User: What is the target, and where does the binder sit on it?

Expert: It is a bacterial type-4 uracil-DNA glycosylase, an enzyme that removes uracil from DNA. The site is mainly helical, with charged side chains surrounding nonpolar ones. Every structure and binding effect here is computed, and none is measured.

User: The target sequence is: MSALLPGIPPAPQTQAEPFATPELSPEEKASALALLNEKYVIGCQKCPLAGTRRNTVFGEGDPNARLMFVGEGPGFTEDQTGRPFVGRAGQKLDEMIRAMGYARELVYICNVVKCRAFIVAGGKDRPPSPDEVSACMPYLERQIEIVRPRVMVTLGLSASLNLLGVKESMSRLRGNWRMWRGIPVMPTFHPSYILRNYTTETRRAVWDDLKQAKARLETPSPG

The starting design, a 93-residue minibinder, is: EMSLQEMLEELVRRFRFSEEDERELRRMFEEIMRFVERSGGRFTPRERERLRRMLFALADRLNAAARRRGRPSRENREFMGEFMFQMIDGLLP

Computed backbone of the complex, before any changes:
């Protein structure tokens, strides 16, 4: 038990215990993801977003991916198509994945919530509420358990805080390794933030974060 | 500090690509640079998408060429990644 001083919060304990279940075979992972989506996510009614979404957005990519990206949730284009990260932010993400030396289809891309959260009166996207996240988070956790990536990258503050269970600024989170159920996590800025803050510093910072993820993926396994 | 052309030459030196891969990488690089020069750095949406596809094709060919040479050092992998980042970030608005 760590000693706590009054008025000073404890050090973050974001690491979860590793998964107790054995990793599925490569063939089983595709079926498990399809079952999760078809049985539980497509018709989900567990939070109010079900009433305003056009489509759920489960995630896509290689069921056996070594690298997984986790965003906040669907935007307008994603809601219309049912695919994650296919709008302007998604195009920026694709460019960054390519610069890392990977193809989009060889990674796994998903979000914390599977349904678009927006302000109906103005059509503006909003962050998902804590209740919406709580209802949807079990789907993300199961996706991670099935895929078992070697590295995850969280995109933006909302995704980072909700997955990691911490309360920190993006400036303290980004670029610093965290752990979730034994899997390394690299928080970085959301691609939409890059598009709104299009400076050399912002783009370099994101690239530096992704370089660390790339380097970790490419370190040889002992055997 | 290094120009994109100079970085390409350094990649060729570090990775010792096959003659076929070196020739093709240079051809693809030159095609991209001529496209950018001809457009003056401003692109219609169609031209931007074409440039994006050309850059993605170069990245794919570069990675394949590097894999044919075996496992590169960490330093060489980082240099290759930096080259592609600067190509994409520097040329694609």
């Amino acid at each position: 038990m760590s000693a706590l001083l009054p008025g000073i919060p404890p050090a973050p304990q974001t690491q979860a215990e590793p998964f107790a279940t054995p990793e599925l075979s490569p063939e089983e992972k595709a079926s498990a993801l399809a079952l999760l989506n078809e049985k539980y996510v497509i018709g989900c009614q567990k939070c109010p977003l079900a009433g305003t979404r056009r489509n759920t957005v489960f995630g896509e990519g290689d069921p056996n991916a070594r690298l997984m990206f986790v965003g906040e949730g669907p935007g307008f284009t994603e809601d219309q198509t049912g695919r994650p990260f296919v709008g302007r932010a998604g195009q920026k993400l694709d460019e960054m994945i390519r610069a890392m030396g990977y193809a989009r289809e060889l990674v796994y891309i998903c979000n914390v919530v599977k349904c678009r959260a927006f302000i109906v009166a103005g059509g503006k996207d909003r962050p998902p509420s804590p209740d919406e996240v709580s209802a949807c988070m079990p789907y993300l956790e199961r996706q991670i358990e099935i895929v078992r990536p070697r590295v995850m990258v969280t995109l933006g503050l909302s995704a980072s805080l909700n997955l990691l269970g911490v309360k920190e600024s993006m400036s303290r989170l980004r670029g610093n390794w965290r752990m979730w159920r034994g899997i390394p996590v690299m928080p970085t800025f959301h691609p939409s933030y890059i598009l709104r803050n299009y400076t050399t510093e912002t783009r370099r910072a994101v690239w530096d974060d992704l370089k660390q993820a790339k380097a970790r993926l490419e370190t040889p396994s002992p055997g | 500090e290094m120009s994109l052309q100079e970085m390409l030459e350094e990649l060729v030196r570090r990775f010792r690509f096959s003659e076929e891969d070196e020739r093709e990488l240079r051809r693809m690089f030159e095609e991209i640079m001529r496209f950018v020069e001809r457009s003056g750095g401003r692109f219609t949406p169609r031209e931007r998408e074409r440039l994006r596809r050309m850059l993605f094709a170069l990245a794919d060919r570069l990675n394949a060429a590097a894999r044919r040479r075996g496992r590169p050092s960490r330093e060489n992998r980082e240099f290759m990644g930096e080259f592609m980042f600067q190509m994409i970030d520097g040329l694609l608005p």

Is E82Y bad news for predicted binding?

Expert: Yes, very bad news. Glu82, on the binder's fourth helix, forms a salt bridge with the target's Arg204 and a hydrogen bond with its Trp207. With tyrosine, no reliable binding pose emerges, probably because a bulky, neutral ring cannot replace the carboxylate. The starting design remains the running best.

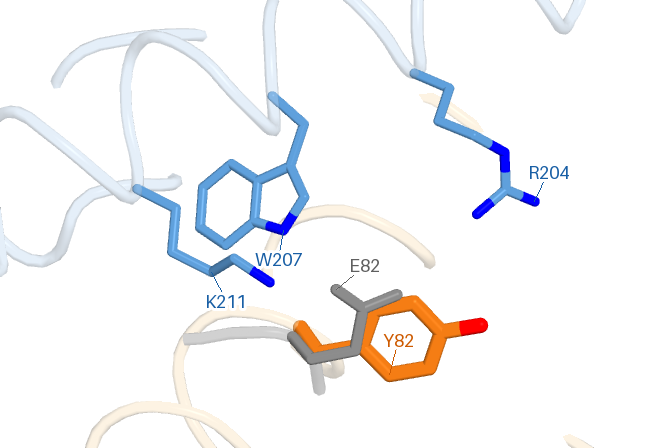
E82Y is shown with the target's Arg204, Trp207 and Lys211, with the old side chain gray, the new one orange and target residues blue. Throughout, dashed lines are the polar contacts of just the one model drawn; a bond that most other predictions lack is treated as absent in the text.

User: Is the D89F variant predicted to strengthen or weaken binding?

Expert: Neither; predicted binding stays about the same. Asp89, on the fourth helix, pairs with the target's Arg203. Phenylalanine gives up that salt bridge but lies against the target's Lys92, Glu95, Met96 and Arg203, while its backbone hydrogen-bonds to Tyr198 and Arg203. The gains and losses may cancel, and the mutation is not kept.

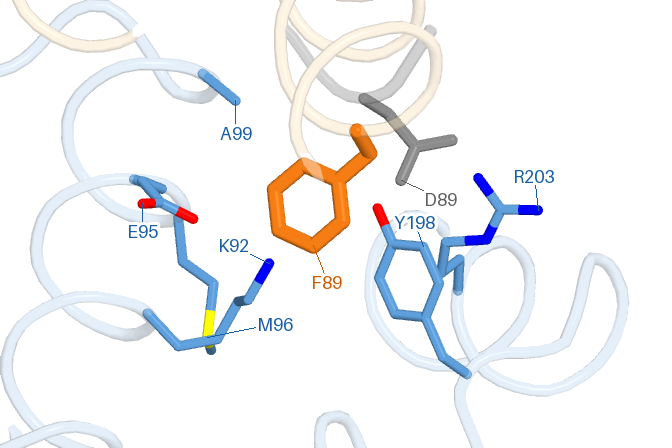
D89F is shown with the target's Lys92, Glu95, Met96, Tyr198 and Arg203.

User: Is R77K something I'd regret ordering, binding-wise?

Expert: Probably; predicted binding gets worse. Arg77, on the fourth helix, rests against the target's Glu218 and forms a salt bridge with it. Lysine keeps the charge but only grazes Glu218 and the target's Lys214. Those looser contacts may not be the whole explanation. Arginine stays.

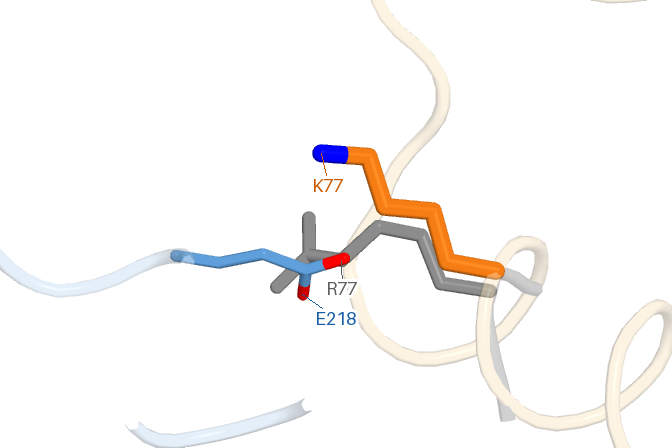
R77K is shown with the target's Glu218.

User: Does L55I spell bad news in the predictions?

Expert: Yes, modelled binding is weaker, so leucine stays. Neither side chain at this third-helix position keeps contact with the target. The binder's Asn63 does lose touch with the target's Gly101, so isoleucine, which branches close to the backbone, may disturb the helix indirectly.

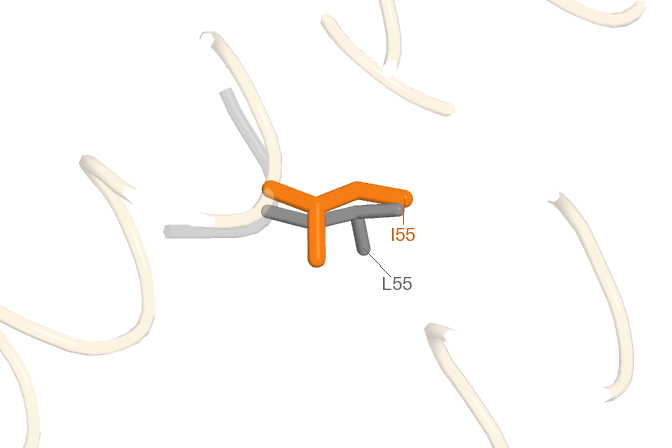
L55I is shown with no target residue near enough to draw.

User: Should N63Q strengthen or weaken binding?

Expert: It is predicted to strengthen it. Asn63, on the third helix, simply rests against the target's loop residue Gly101. Glutamine is a methylene longer, which apparently lets its amide hydrogen-bond to that glycine's backbone. The binder's Met84 also settles against the target's Ala99. This variant becomes the running best.

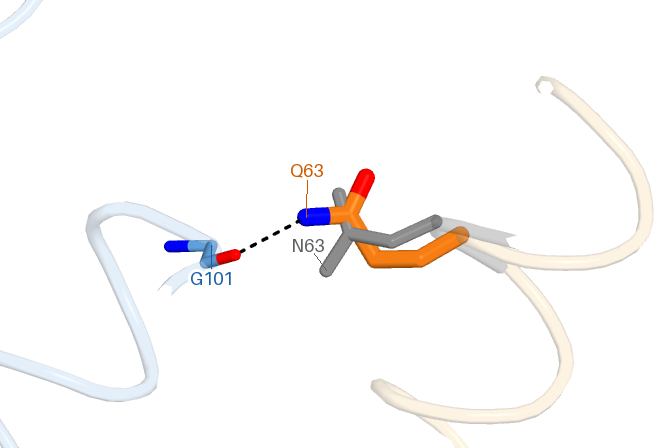
N63Q is shown with the target's Gly101.

User: Would I regret ordering M54L?

Expert: Not really; computed binding is essentially unchanged. Neither methionine nor leucine at this third-helix position engages the target consistently. A hydrogen bond from the binder's Arg71 to the backbone of the target's Glu218 disappears, at little apparent cost. The running best keeps methionine.

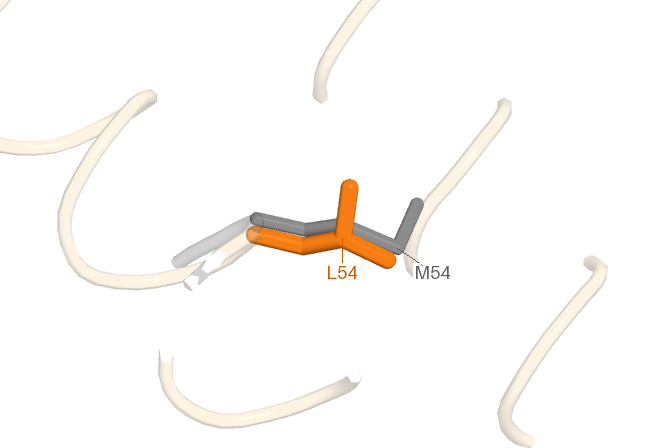
M54L appears without target residues, as none lies close enough.

User: Is R77Q bad news for binding?

Expert: No, it is predicted to be neither good nor bad. Glutamine loses the salt bridge and only brushes the target's Glu218, and the binder's Arg71 again loses its hydrogen bond. The bridge therefore seems dispensable, at least alongside N63Q. The contacts don't explain why lysine fares worse in the starting design. Arginine is retained.

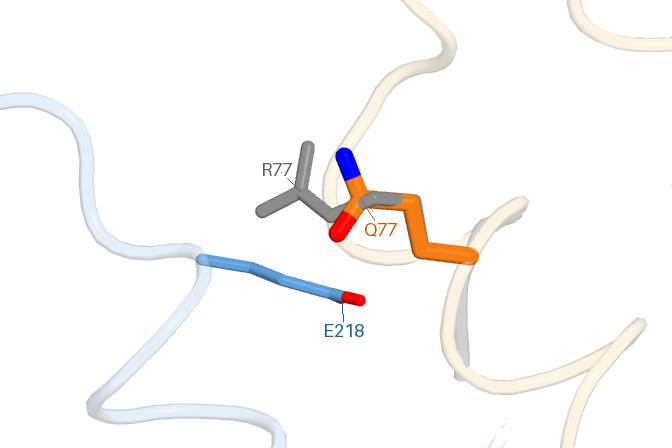
R77Q is shown with the target's Glu218.

User: Which way is G81M predicted to move binding?

Expert: Toward much weaker binding. Gly81, on the fourth helix, sits just within reach of the target's Ala99 and Trp207. Methionine presses against the target's Met100, Trp207, Leu210, Lys211 and Lys214. More contact need not mean a better fit: glycine's lack of a side chain probably lets the helix lie close, so it stays.

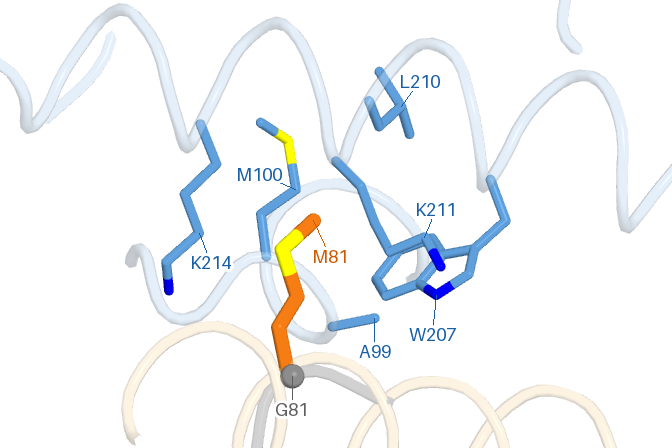
G81M is shown with the target's Ala99, Met100, Trp207, Leu210, Lys211 and Lys214.

User: Is E82D an order I'd regret?

Expert: Probably; binding is expected to weaken. Aspartate keeps the hydrogen bond to the target's Trp207, but its salt bridge goes to Lys211 instead of Arg204. The binder's Phe85 also shifts from the target's Arg204 to Arg203. Glutamate's length seems to matter as well as its charge, and it is kept.

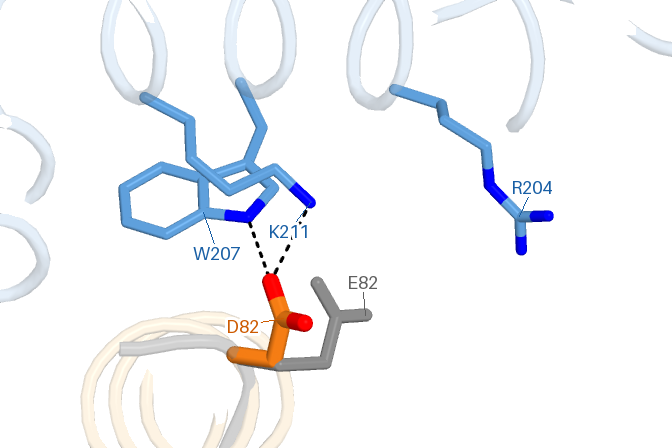
E82D is shown with the target's Arg204, Trp207 and Lys211.

User: Is F56Q bad news for the modelled interaction?

Expert: Yes, predicted binding is far worse. Phe56, on the third helix, lies against the target's Glu95 and Arg98. With glutamine, the binder has no dependable placement. Those charged target residues have nonpolar stems, which a flat ring probably covers better than a polar amide can. Phenylalanine stays.

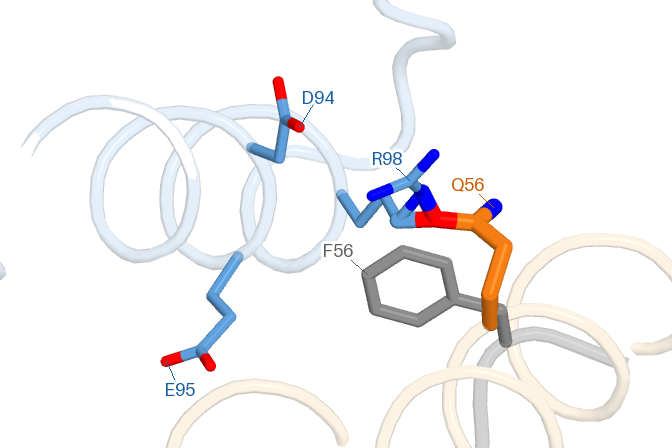
F56Q is shown with the target's Asp94, Glu95 and Arg98.

User: Is E82R predicted to strengthen or weaken binding?

Expert: To weaken it greatly, so it is dropped. Where glutamate engages the target's Arg204 and Trp207, arginine yields no trustworthy pose. A positive charge near Arg204 and Lys211 is likely repelled. With tyrosine and aspartate, this suggests the position needs an acid of sufficient reach.

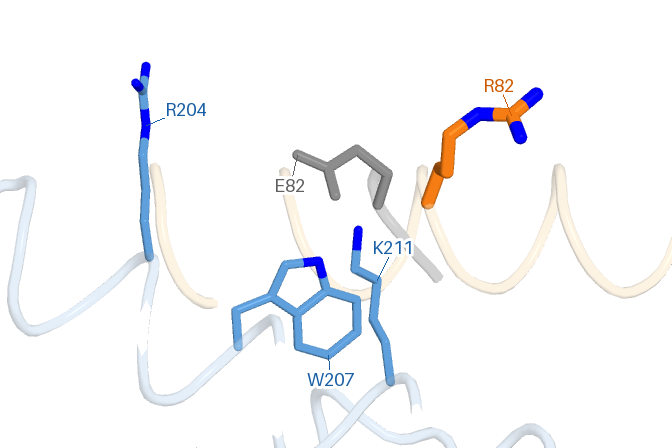
E82R is shown with the target's Arg204, Trp207 and Lys211.

User: Would ordering M84I be cause for regret?

Expert: Probably; computed binding gets much worse. Like methionine, isoleucine at this fourth-helix position touches the target's Ala99. However, the binder's Gln63 and Arg71 lose their hydrogen bonds to the target's backbone, and its Ile88 leaves Ala99. A short, branched side chain may unsettle how the helix sits. The mutation is discarded.

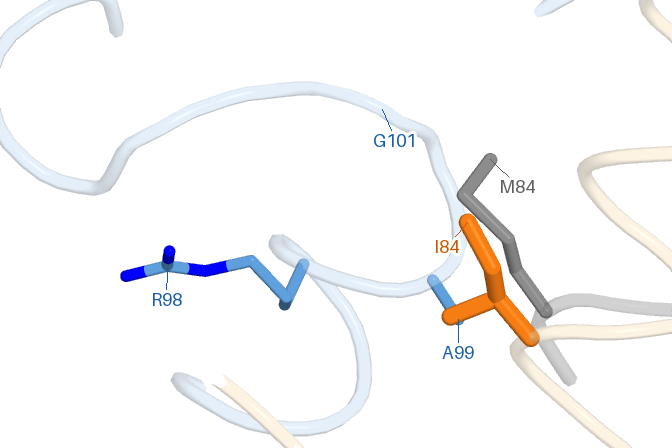
M84I is shown with the target's Arg98, Ala99 and Gly101.

User: Is M84R bad news for binding?

Expert: No, the prediction is good news. Methionine offers only contact with the target's Ala99, whereas arginine lies against Ala99 and Gly101 and hydrogen-bonds to the backbone of Ala99 and Met100. These end a target helix, where exposed carbonyls suit a long, flexible hydrogen-bond donor. That seems to outweigh the like charge of the target's nearby Lys214. The running best is now N63Q/M84R.

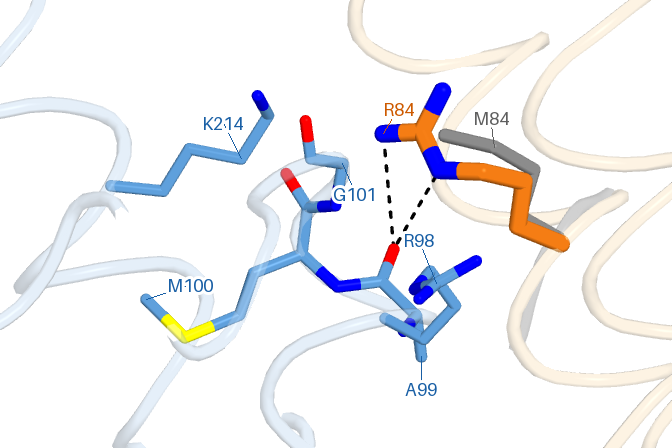
M84R is shown with the target's Arg98, Ala99, Met100, Gly101 and Lys214.

User: Does I88K strengthen or weaken predicted binding?

Expert: It weakens it sharply. Ile88, on the fourth helix, nestles against the target's Glu95, Arg98 and Ala99. The lysine variant finds no convincing pose. Despite the nearby glutamate, this spot appears to need nonpolar bulk, and isoleucine stays.

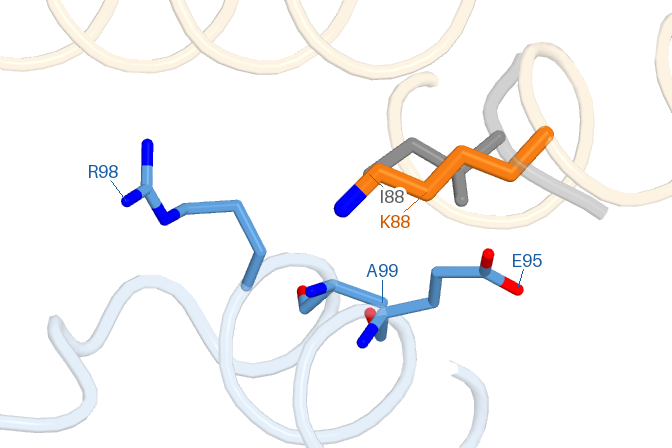
I88K is laid onto the earlier design's pose, with the target's Glu95, Arg98 and Ala99.

User: Is R52Q something I'd regret ordering?

Expert: Not really; modelled binding hardly changes. Arg52, on the third helix, forms salt bridges with the target's Asp94 and Glu95, while glutamine hydrogen-bonds to Glu95. A neutral polar contact seems sufficient, perhaps because water competes with these charge pairs. The running best keeps arginine.

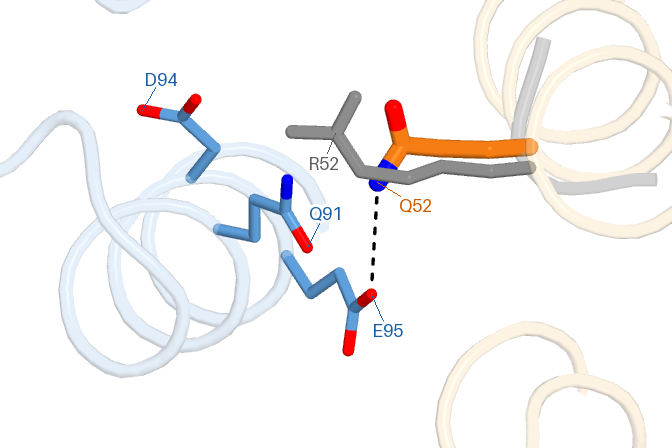
R52Q is shown with the target's Gln91, Asp94 and Glu95.

User: Does D89M mean bad news in the predictions?

Expert: No, good news: predicted binding improves. Methionine trades aspartate's salt bridge with the target's Arg203 for packing against Lys92, Glu95 and Met96, with backbone hydrogen bonds to Tyr198 and Arg203. The binder's tail also engages: its Gly90 and Pro93 meet the target's Tyr198, and its Leu92 hydrogen-bonds through the backbone to the target's Lys92. Meanwhile, the binder's Gln63 loses its hydrogen bond.

Methionine's flexibility may fit better than phenylalanine's ring, though the two are compared in different backgrounds. The running best becomes N63Q/M84R/D89M.

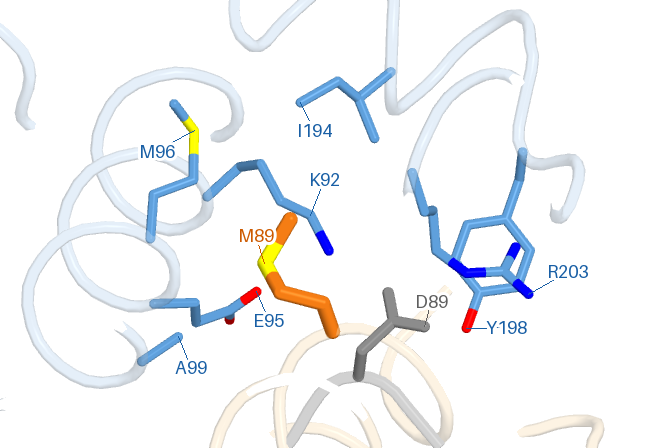
D89M is shown with the target's Lys92, Glu95, Met96, Tyr198 and Arg203.

User: Is I88T expected to strengthen or weaken binding?

Expert: It is expected to weaken it greatly. Isoleucine covers the target's Glu95 and Arg98, whereas the smaller, polar threonine only skims Glu95 and Ala99. The binder's Arg52 and Met89 also lose their hold on Glu95. As with lysine, the likely problem is lost nonpolar packing, so isoleucine remains.

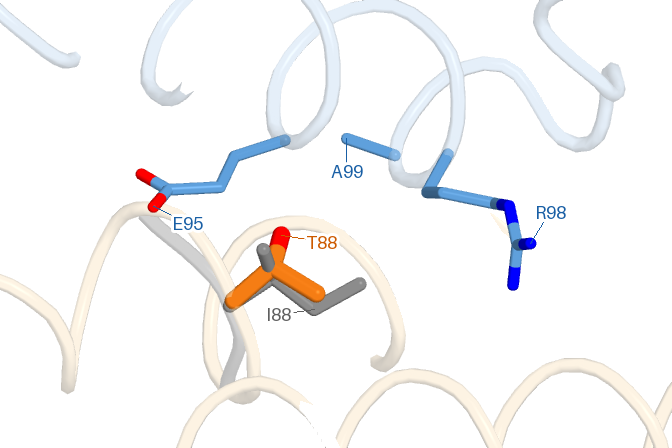
I88T is shown with the target's Glu95, Arg98 and Ala99.

User: Would I regret ordering G90E?

Expert: Probably; predicted binding gets worse. Gly90, at the end of the fourth helix, makes a backbone hydrogen bond to the target's Tyr198. Glutamate instead forms a salt bridge with Arg204, and the binder's Met89 and Leu92 lose backbone bonds to the target's Tyr198 and Lys92, respectively. Glycine may permit a backbone shape the tail needs, and it stays.

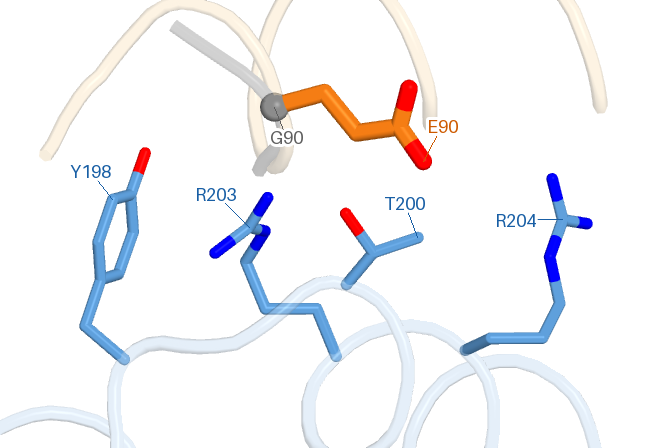
G90E is shown with the target's Tyr198, Thr200, Arg203 and Arg204.

User: Which design is best overall?

Expert: N63Q/M84R/D89M, which has a confidently modelled interface and is predicted to bind far better than the starting design.

Its sequence is: EMSLQEMLEELVRRFRFSEEDERELRRMFEEIMRFVERSGGRFTPRERERLRRMLFALADRLQAAARRRGRPSRENREFMGEFRFQMIMGLLP

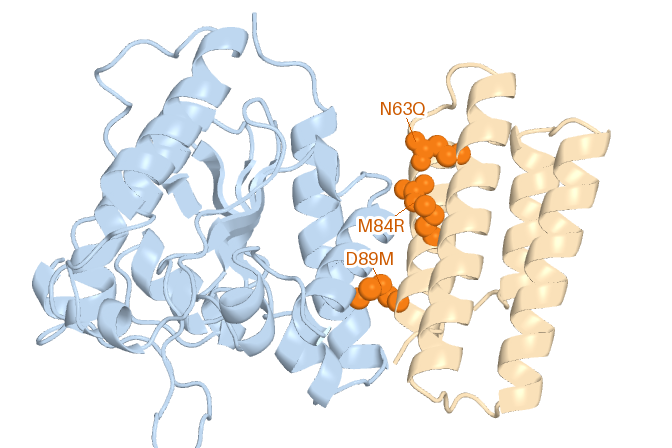
The whole final complex shows the target in pale blue, the binder in pale orange and the side chains that differ from the start as orange spheres.

User: What does this target want from a binder?

Expert: The predictions favor nonpolar cover for the target helix bearing Glu95 and Arg98, supplied by the binder's Phe56, Ile88 and Met89. At that helix's end, they favor the binder's Arg84, which bonds to the target's backbone. Gln63 helps when introduced, though its hydrogen bond does not persist. Opposite the target's Arg204 and Trp207, they favor glutamate at binder position 82. The binder's Phe85 also packs there, but no variant tests it.

They favor glycine at binder positions 81 and 90, probably for close approach and backbone freedom. Salt bridges from the binder's Arg52 and Arg77 look less important, since glutamine is tolerated at either. The changes to avoid in the binder are polar replacements at 56 or 88, isoleucine at 55 or 84, lysine at 77, and a shorter, aromatic or positive side chain at 82. Added packing or a new salt bridge is no guarantee of better predicted binding.